# Fitting a minibinder to a Bdellovibrio DNA protection protein

This site poses a problem of mixed chemistry: exposed isoleucines sit among acidic and basic side chains, so a binder has to cover greasy surface without leaving buried charges unpaired. The target is the DNA starvation/stationary phase protection protein of an unclassified Bdellovibrio, and the binder is a helical protein of 63 residues. Every structure and binding outcome here comes from computation, not experiment.

Target sequence: MLDPKPTLQRYHENFLGLSSIERIRNADILSNLLSDSYFMLLKTQNCHWNVTGPTFKSLHQLFEEQYKELFKAIDEIAERIRGLGEYTPASFIDFSERSQIKERREHADYMDMLRDLGVSTQIMINRLRDFIRDIDTSEDSVTHDLLVRRLAVHEKNLWMIQSFTS

Starting binder: SALEALIRELERRLAGEPEEARRIAELIRNSPSARRVMERGLARGVPDDEKIRHAREMWRAAQ

Predicted complex (target, then binder):
Amino acid sequence: MLDPKPTLQRYHENFLGLSSIERIRNADILSNLLSDSYFMLLKTQNCHWNVTGPTFKSLHQLFEEQYKELFKAIDEIAERIRGLGEYTPASFIDFSERSQIKERREHADYMDMLRDLGVSTQIMINRLRDFIRDIDTSEDSVTHDLLVRRLAVHEKNLWMIQSFTS
Amino acid sequence: SALEALIRELERRLAGEPEEARRIAELIRNSPSARRVMERGLARGVPDDEKIRHAREMWRAAQ
Repeated sequence: MLDPKPTLQRYHENFLGLSSIERIRNADILSNLLSDSYFMLLKTQNCHWNVTGPTFKSLHQLFEEQYKELFKAIDEIAERIRGLGEYTPASFIDFSERSQIKERREHADYMDMLRDLGVSTQIMINRLRDFIRDIDTSEDSVTHDLLVRRLAVHEKNLWMIQSFTS
Repeated sequence: SALEALIRELERRLAGEPEEARRIAELIRNSPSARRVMERGLARGVPDDEKIRHAREMWRAAQ
């Protein structure tokens, strides 16, 4: 018993029924996901803007649908970080220091765009599995659910991307 | 540094388990995510017993 006024003081320190260190840890995980997601957003927009070729209309639409979904998800991720009581990273330097998604700076034909985006999507899937594994030691089921929902989206996105290269 | 002071306190509290203490110290020093979490906990004034307990949980989960 370290705090003789424990109920109210511990409740404030255990905001949302989570310890301060849990909230810090989970916000750090989400900050890595946010950073990856911003890199994926720009990569997918690059594909949407720059694609040409025989499948232009369908790819232009696919990439638009994917980046718009990702843009909405980014807000959800950032707001969860804030809801846990932590400030969110919100600069390109901070994102680049955390993200494992590689930019594509050279022009590419549509098949190389799809292959590159597929590789990046696989990296996001692998990292999301690591994040979910890391968060399994926490009582933060809301953050866990968010991570699982993101994983499901990116697995479907990968299937859609790979269907154009098969 | 404040992070090294925390590691010394962890080593002191886990003196009966020196291999575990060494492995946890290694985790905190070498994992960017573990280091960020501990540094943020220090900045927020999280009690040492809570930070050390969490570091042990992170290490055990990585086994």

Each mutant is made from the baseline, the best design so far, and compared with it. Only improvements carry forward, and all substitutions are in the binder.

## 1. R44Q/K51L

Q: On binder helix 3, R44 pairs with target E86 and hydrogen-bonds to the G85 backbone, but lies near target R23. On helix 4, K51 grazes target I21. What does R44Q/K51L do to engagement?

A: Predicted engagement strengthens, making this the baseline. Q44 hydrogen-bonds to target E86 and rests against Q9 and I24, while L51 meets target I21. Binder E50 loses its hydrogen bond to the target backbone. Less repulsion or a greasier neighbour for I21 could explain the gain.

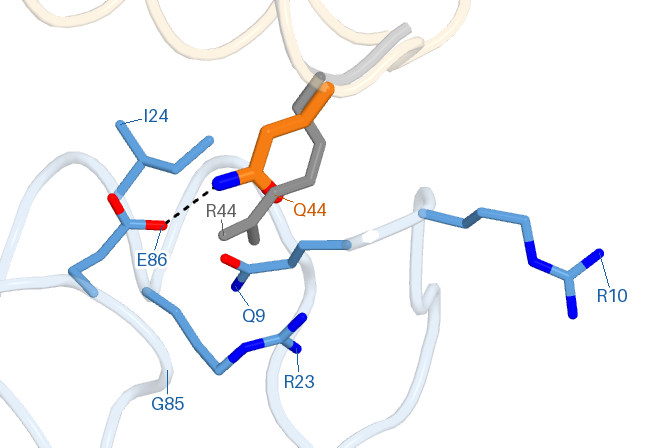
R44Q near target R23, I24, G85 and E86, with the old side chain gray, the new one orange and target residues blue. The close-ups each come from a single predicted structure, whose polar contacts are dashed; only those that persist from model to model count as bonds in the text.

## 2. S33H/R36W

Q: On helix 3, S33 brushes target D28 and N32. Binder R36 forms a salt bridge with D28, hydrogen-bonds to N32 and lies against target R98. Is S33H/R36W favourable or unfavourable?

A: Unfavourable, by prediction. No reliable binding arrangement emerges. Losing the salt bridge or crowding the site with rings may be responsible.

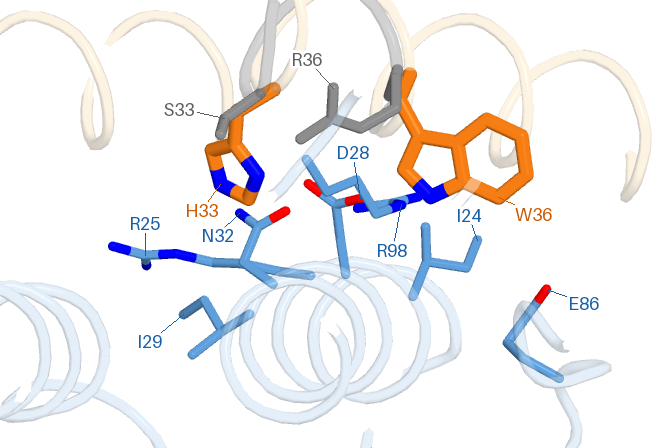
S33H/R36W beside target D28, N32 and R98.

## 3. R36Q/P47E

Q: Binder R36 pairs with target D28, while loop residue P47 has no lasting target contact. Does R36Q/P47E hurt or help?

A: It hurts predicted binding badly, and the binder cannot be placed with confidence. Glutamine cannot supply the charge pairing, though removing proline might also loosen the loop.

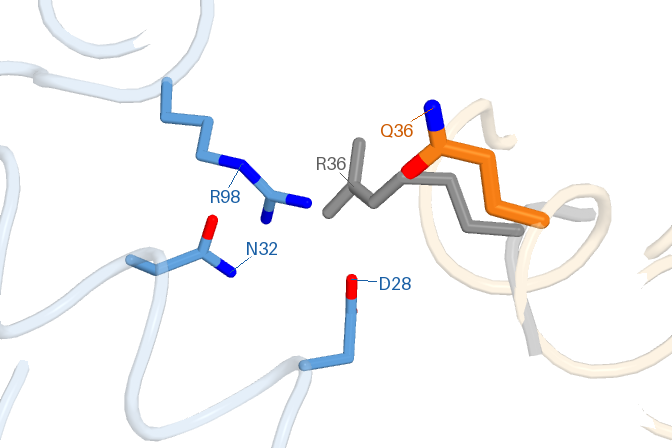
R36Q with target D28, N32 and R98.

## 4. L51F/H54K

Q: On helix 4, L51 touches target I21, and H54 touches target I21 and R25. Is L51F/H54K bad news for binding?

A: Yes, modelled binding suffers greatly, and the pose is uncertain. Lysine may repel target R25, or phenylalanine may be too bulky beside I21.

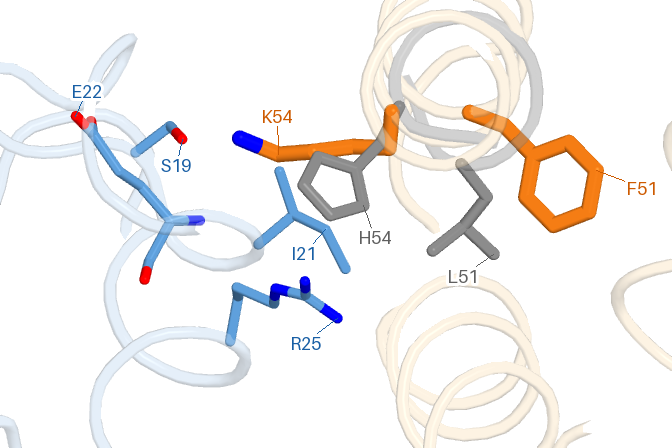
L51F/H54K laid onto the earlier design's pose, near target I21, E22 and R25.

## 5. R36N/E50Q

Q: Binder R36 reaches target D28, N32 and R98, while E50 on helix 4 sits near the like-charged target E13. What follows from R36N/E50Q?

A: Engagement is expected to weaken. N36 keeps only a hydrogen bond to target D28, Q50 has no regular partner, and binder V37 loses touch with target I21 and R25. Any relief from repulsion seems too small to offset these losses.

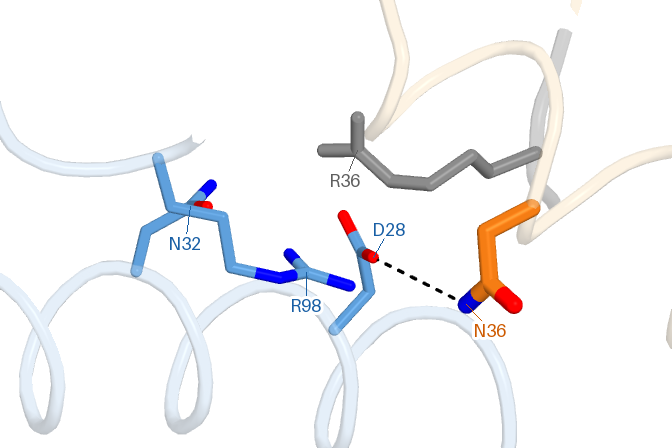
R36N near target D28, N32 and R98.

## 6. E39G/H54F

Q: On helix 3, E39 makes no consistent target contact. Binder H54 lies against target I21 and R25. Does E39G/H54F favour or disfavour binding?

A: The prediction is favourable, and this becomes the baseline. F54 spans target I21, E22 and R25. Binder M38 also reaches I21, although R36 loses its hydrogen bond to target N32. A nonpolar ring plausibly suits the hydrocarbon parts of this patch, but G39, still without contacts, could act indirectly.

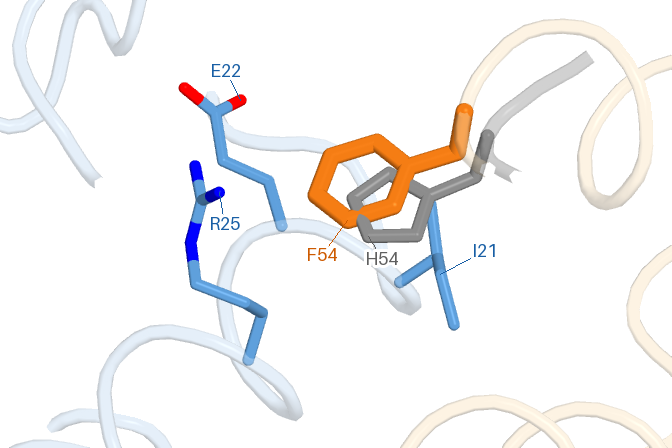
H54F beside target I21, E22 and R25.

## 7. D49S/F54M

Q: On helix 4, D49 lacks a steady target partner, and F54 covers target I21, E22 and R25. Does D49S/F54M help or hurt?

A: It helps computed binding, and both substitutions carry forward. M54 covers the same residues, while S49 remains unengaged. Binder E57 gains a salt bridge with target R25 and a hydrogen bond to T137, as binder M38 leaves I21. Flexible methionine may let the helix settle differently, though serine could contribute.

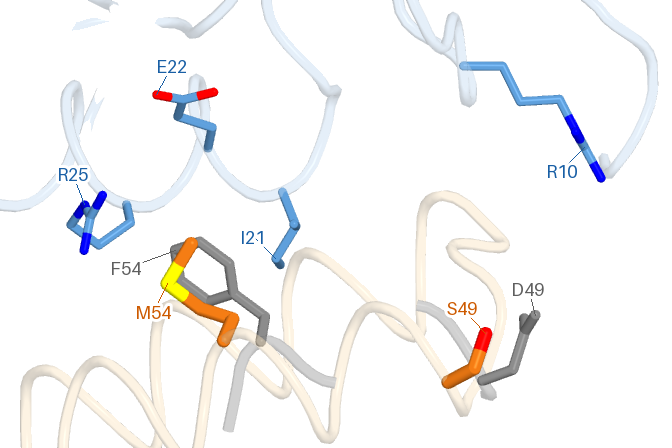
D49S/F54M with target R10, I21, E22 and R25.

## 8. R36K/M58I

Q: In this baseline, binder R36 bonds to target D28 and N32, and M58 on helix 4 leans on target R25. Does R36K/M58I spell trouble?

A: Yes, predicted binding falls sharply, with no dependable pose. Lysine keeps the charge but lacks arginine's broad hydrogen-bonding head, and branched isoleucine may fit the helix poorly. Either could matter.

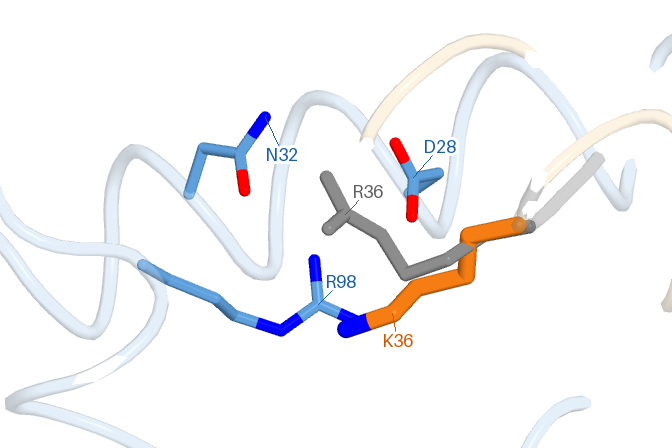
R36K laid onto the earlier design's pose, beside target D28, N32 and R98.

## 9. R40K/V46L

Q: On helix 3, R40 lies against target I24 and forms a salt bridge with E86. The binder's loop residue V46 touches target Y11. How does R40K/V46L affect engagement?

A: Modelled engagement is far weaker, and the placement is unresolved. Lysine may fail to reproduce arginine's reach and packing, or leucine may crowd the loop.

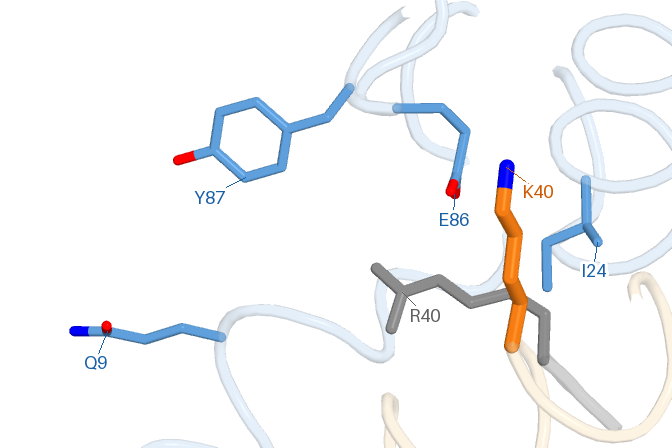
R40K near target Q9, I24, E86 and Y87.

## 10. R23Q

Q: The binder's own R23, on helix 2, has no persistent target contact. Is R23Q favourable or unfavourable?

A: Favourable, as computed, so it joins the baseline. Q23 has no steady partner either, and the contacts do not explain the gain.

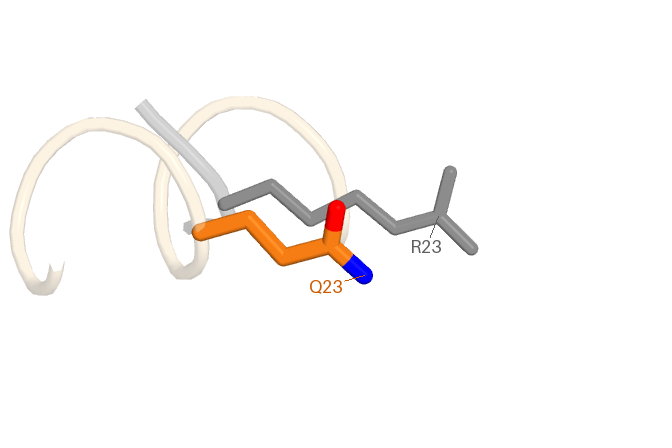
Binder R23Q, with no target residue close enough to draw.

## 11. Q44R

Q: Binder Q44 now hydrogen-bonds to target S20 and E86 and touches I24. Does restoring arginine with Q44R hurt or help?

A: Neither: predicted binding is about the same, so Q44 stays. R44 still touches target I24 and forms a salt bridge with E86, but gives up S20. This hints that K51L drove the first mutant's gain, although the background has since changed.

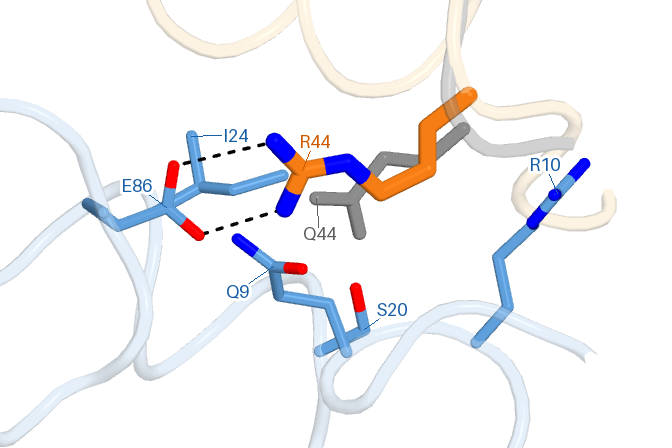
Q44R beside target S20, I24 and E86.

## 12. V37K/M58D

Q: On helix 3, V37 nestles among target I21, I24, R25 and D28. Binder M58 now only skims R25. Is V37K/M58D bad news?

A: Yes, expected binding drops steeply, and no trustworthy pose appears. A long, charged lysine probably fits poorly between the isoleucines, though aspartate may also destabilize helix 4.

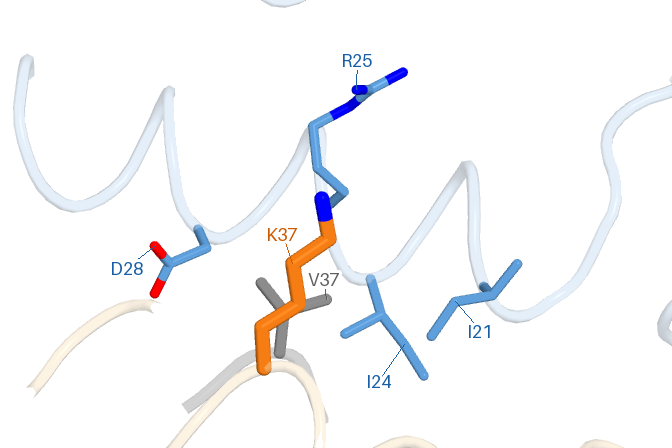
V37K laid onto the earlier design's pose, among target I21, I24, R25 and D28.

## 13. E50D/L51I

Q: Binder E50 grazes target I21, while L51 sits against it. What is the consequence of E50D/L51I?

A: Predicted engagement hardly changes, and the baseline stands. D50 lies near the like-charged target E13, and I51 only brushes I21. Binder Q44 loses its bond to target S20, and binder A61 leaves target D134. These contacts appear to have some slack.

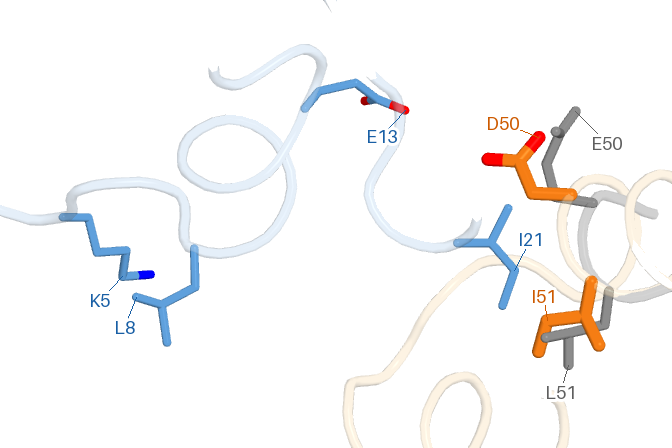
E50D/L51I with target K5, L8, E13 and I21.

## 14. E57T/M58E

Q: On helix 4, E57 pairs with target R25 and hydrogen-bonds to T137. Binder M58 lightly touches R25. Is E57T/M58E favourable for binding?

A: It is predicted to be strongly unfavourable, leaving the pose in doubt. Threonine lacks glutamate's charge and reach, and an acid one position along the helix apparently cannot stand in.

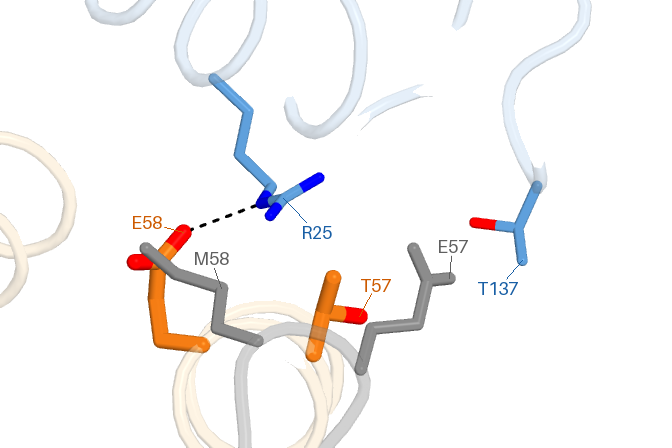
E57T/M58E near target R25 and T137.

## 15. M54P/A61M

Q: Binder M54 covers target I21, E22 and R25, and A61, near the end of helix 4, touches target D134. Does M54P/A61M help or hurt?

A: It hurts modelled binding severely, and the pose shifts. M61 reaches target R133 and D134, but P54 retains only target I21, and binder E57 loses its bond to target T137. Proline probably distorts the helix, although the larger M61 could also displace it.

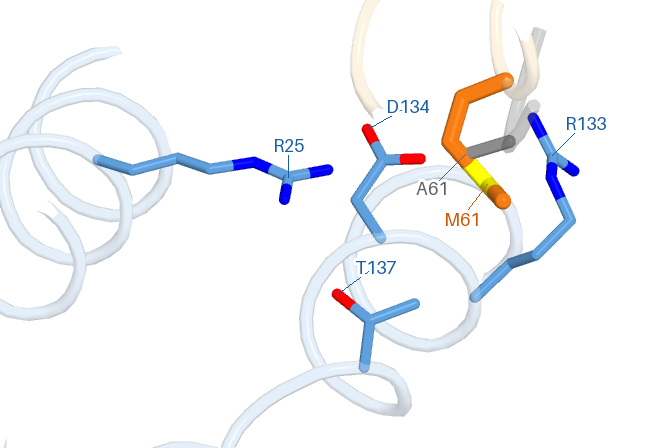
A61M beside target R25, R133, D134 and T137.

## 16. S49L/E50L

Q: Binder S49 has no regular target contact, and E50 just reaches target I21. Is S49L/E50L bad news for binding?

A: Yes, computed binding suffers heavily. L50 meets target Y11, while L49 finds no steady partner. These contacts do not account for the loss, though leucines may be ill suited to the start of this helix.

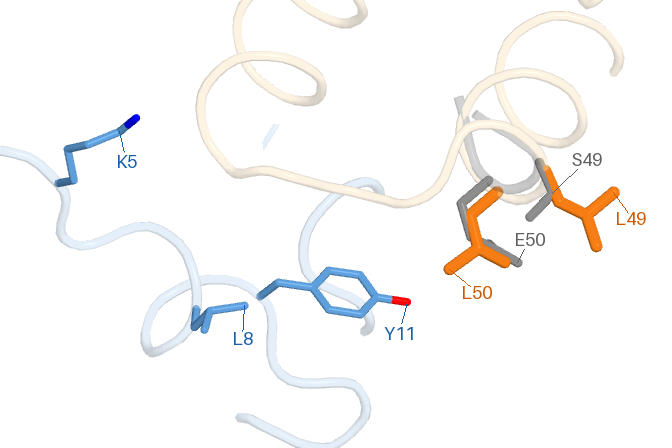
S49L/E50L with target K5, L8 and Y11.

## The resulting design

The best design is mutant 10, which carries R23Q/E39G/R44Q/D49S/K51L/H54M relative to the start. Its predicted binding is far better than the starting binder's, and its interface is modelled with confidence.

Final binder: SALEALIRELERRLAGEPEEARQIAELIRNSPSARRVMGRGLAQGVPDSELIRMAREMWRAAQ

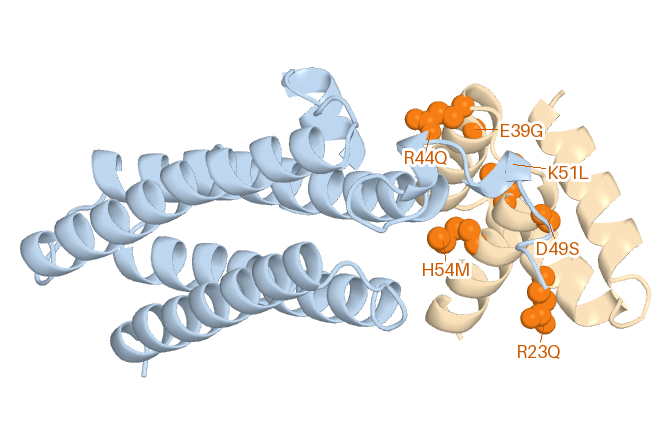
The whole final complex, with the target pale blue, the binder pale orange and side chains that differ from the start as orange spheres.

## What this target wants

The predictions favour a nonpolar centre bordered by matched charges. Binder V37, L51 and M54 gather around target I21, suggesting a small hydrophobic residue at 37, an aliphatic one at 51 and a flexible, nonpolar one at 54.

Around them, binder R36, R40 and E57 pair with target D28, E86 and R25, respectively. Binder S33 adds a hydrogen bond to target D28, and position 44 accepts glutamine or arginine opposite target E86. Away from the interface, glutamine is favoured over arginine at binder position 23.

The predictions discourage replacing R36 or R40, even with lysine, and moving the acid from 57 to 58. They also weigh against lysine at 37 or 54, proline at 54, and leucines at both 49 and 50. Each warning comes from paired substitutions, so the blame for any single change remains an inference.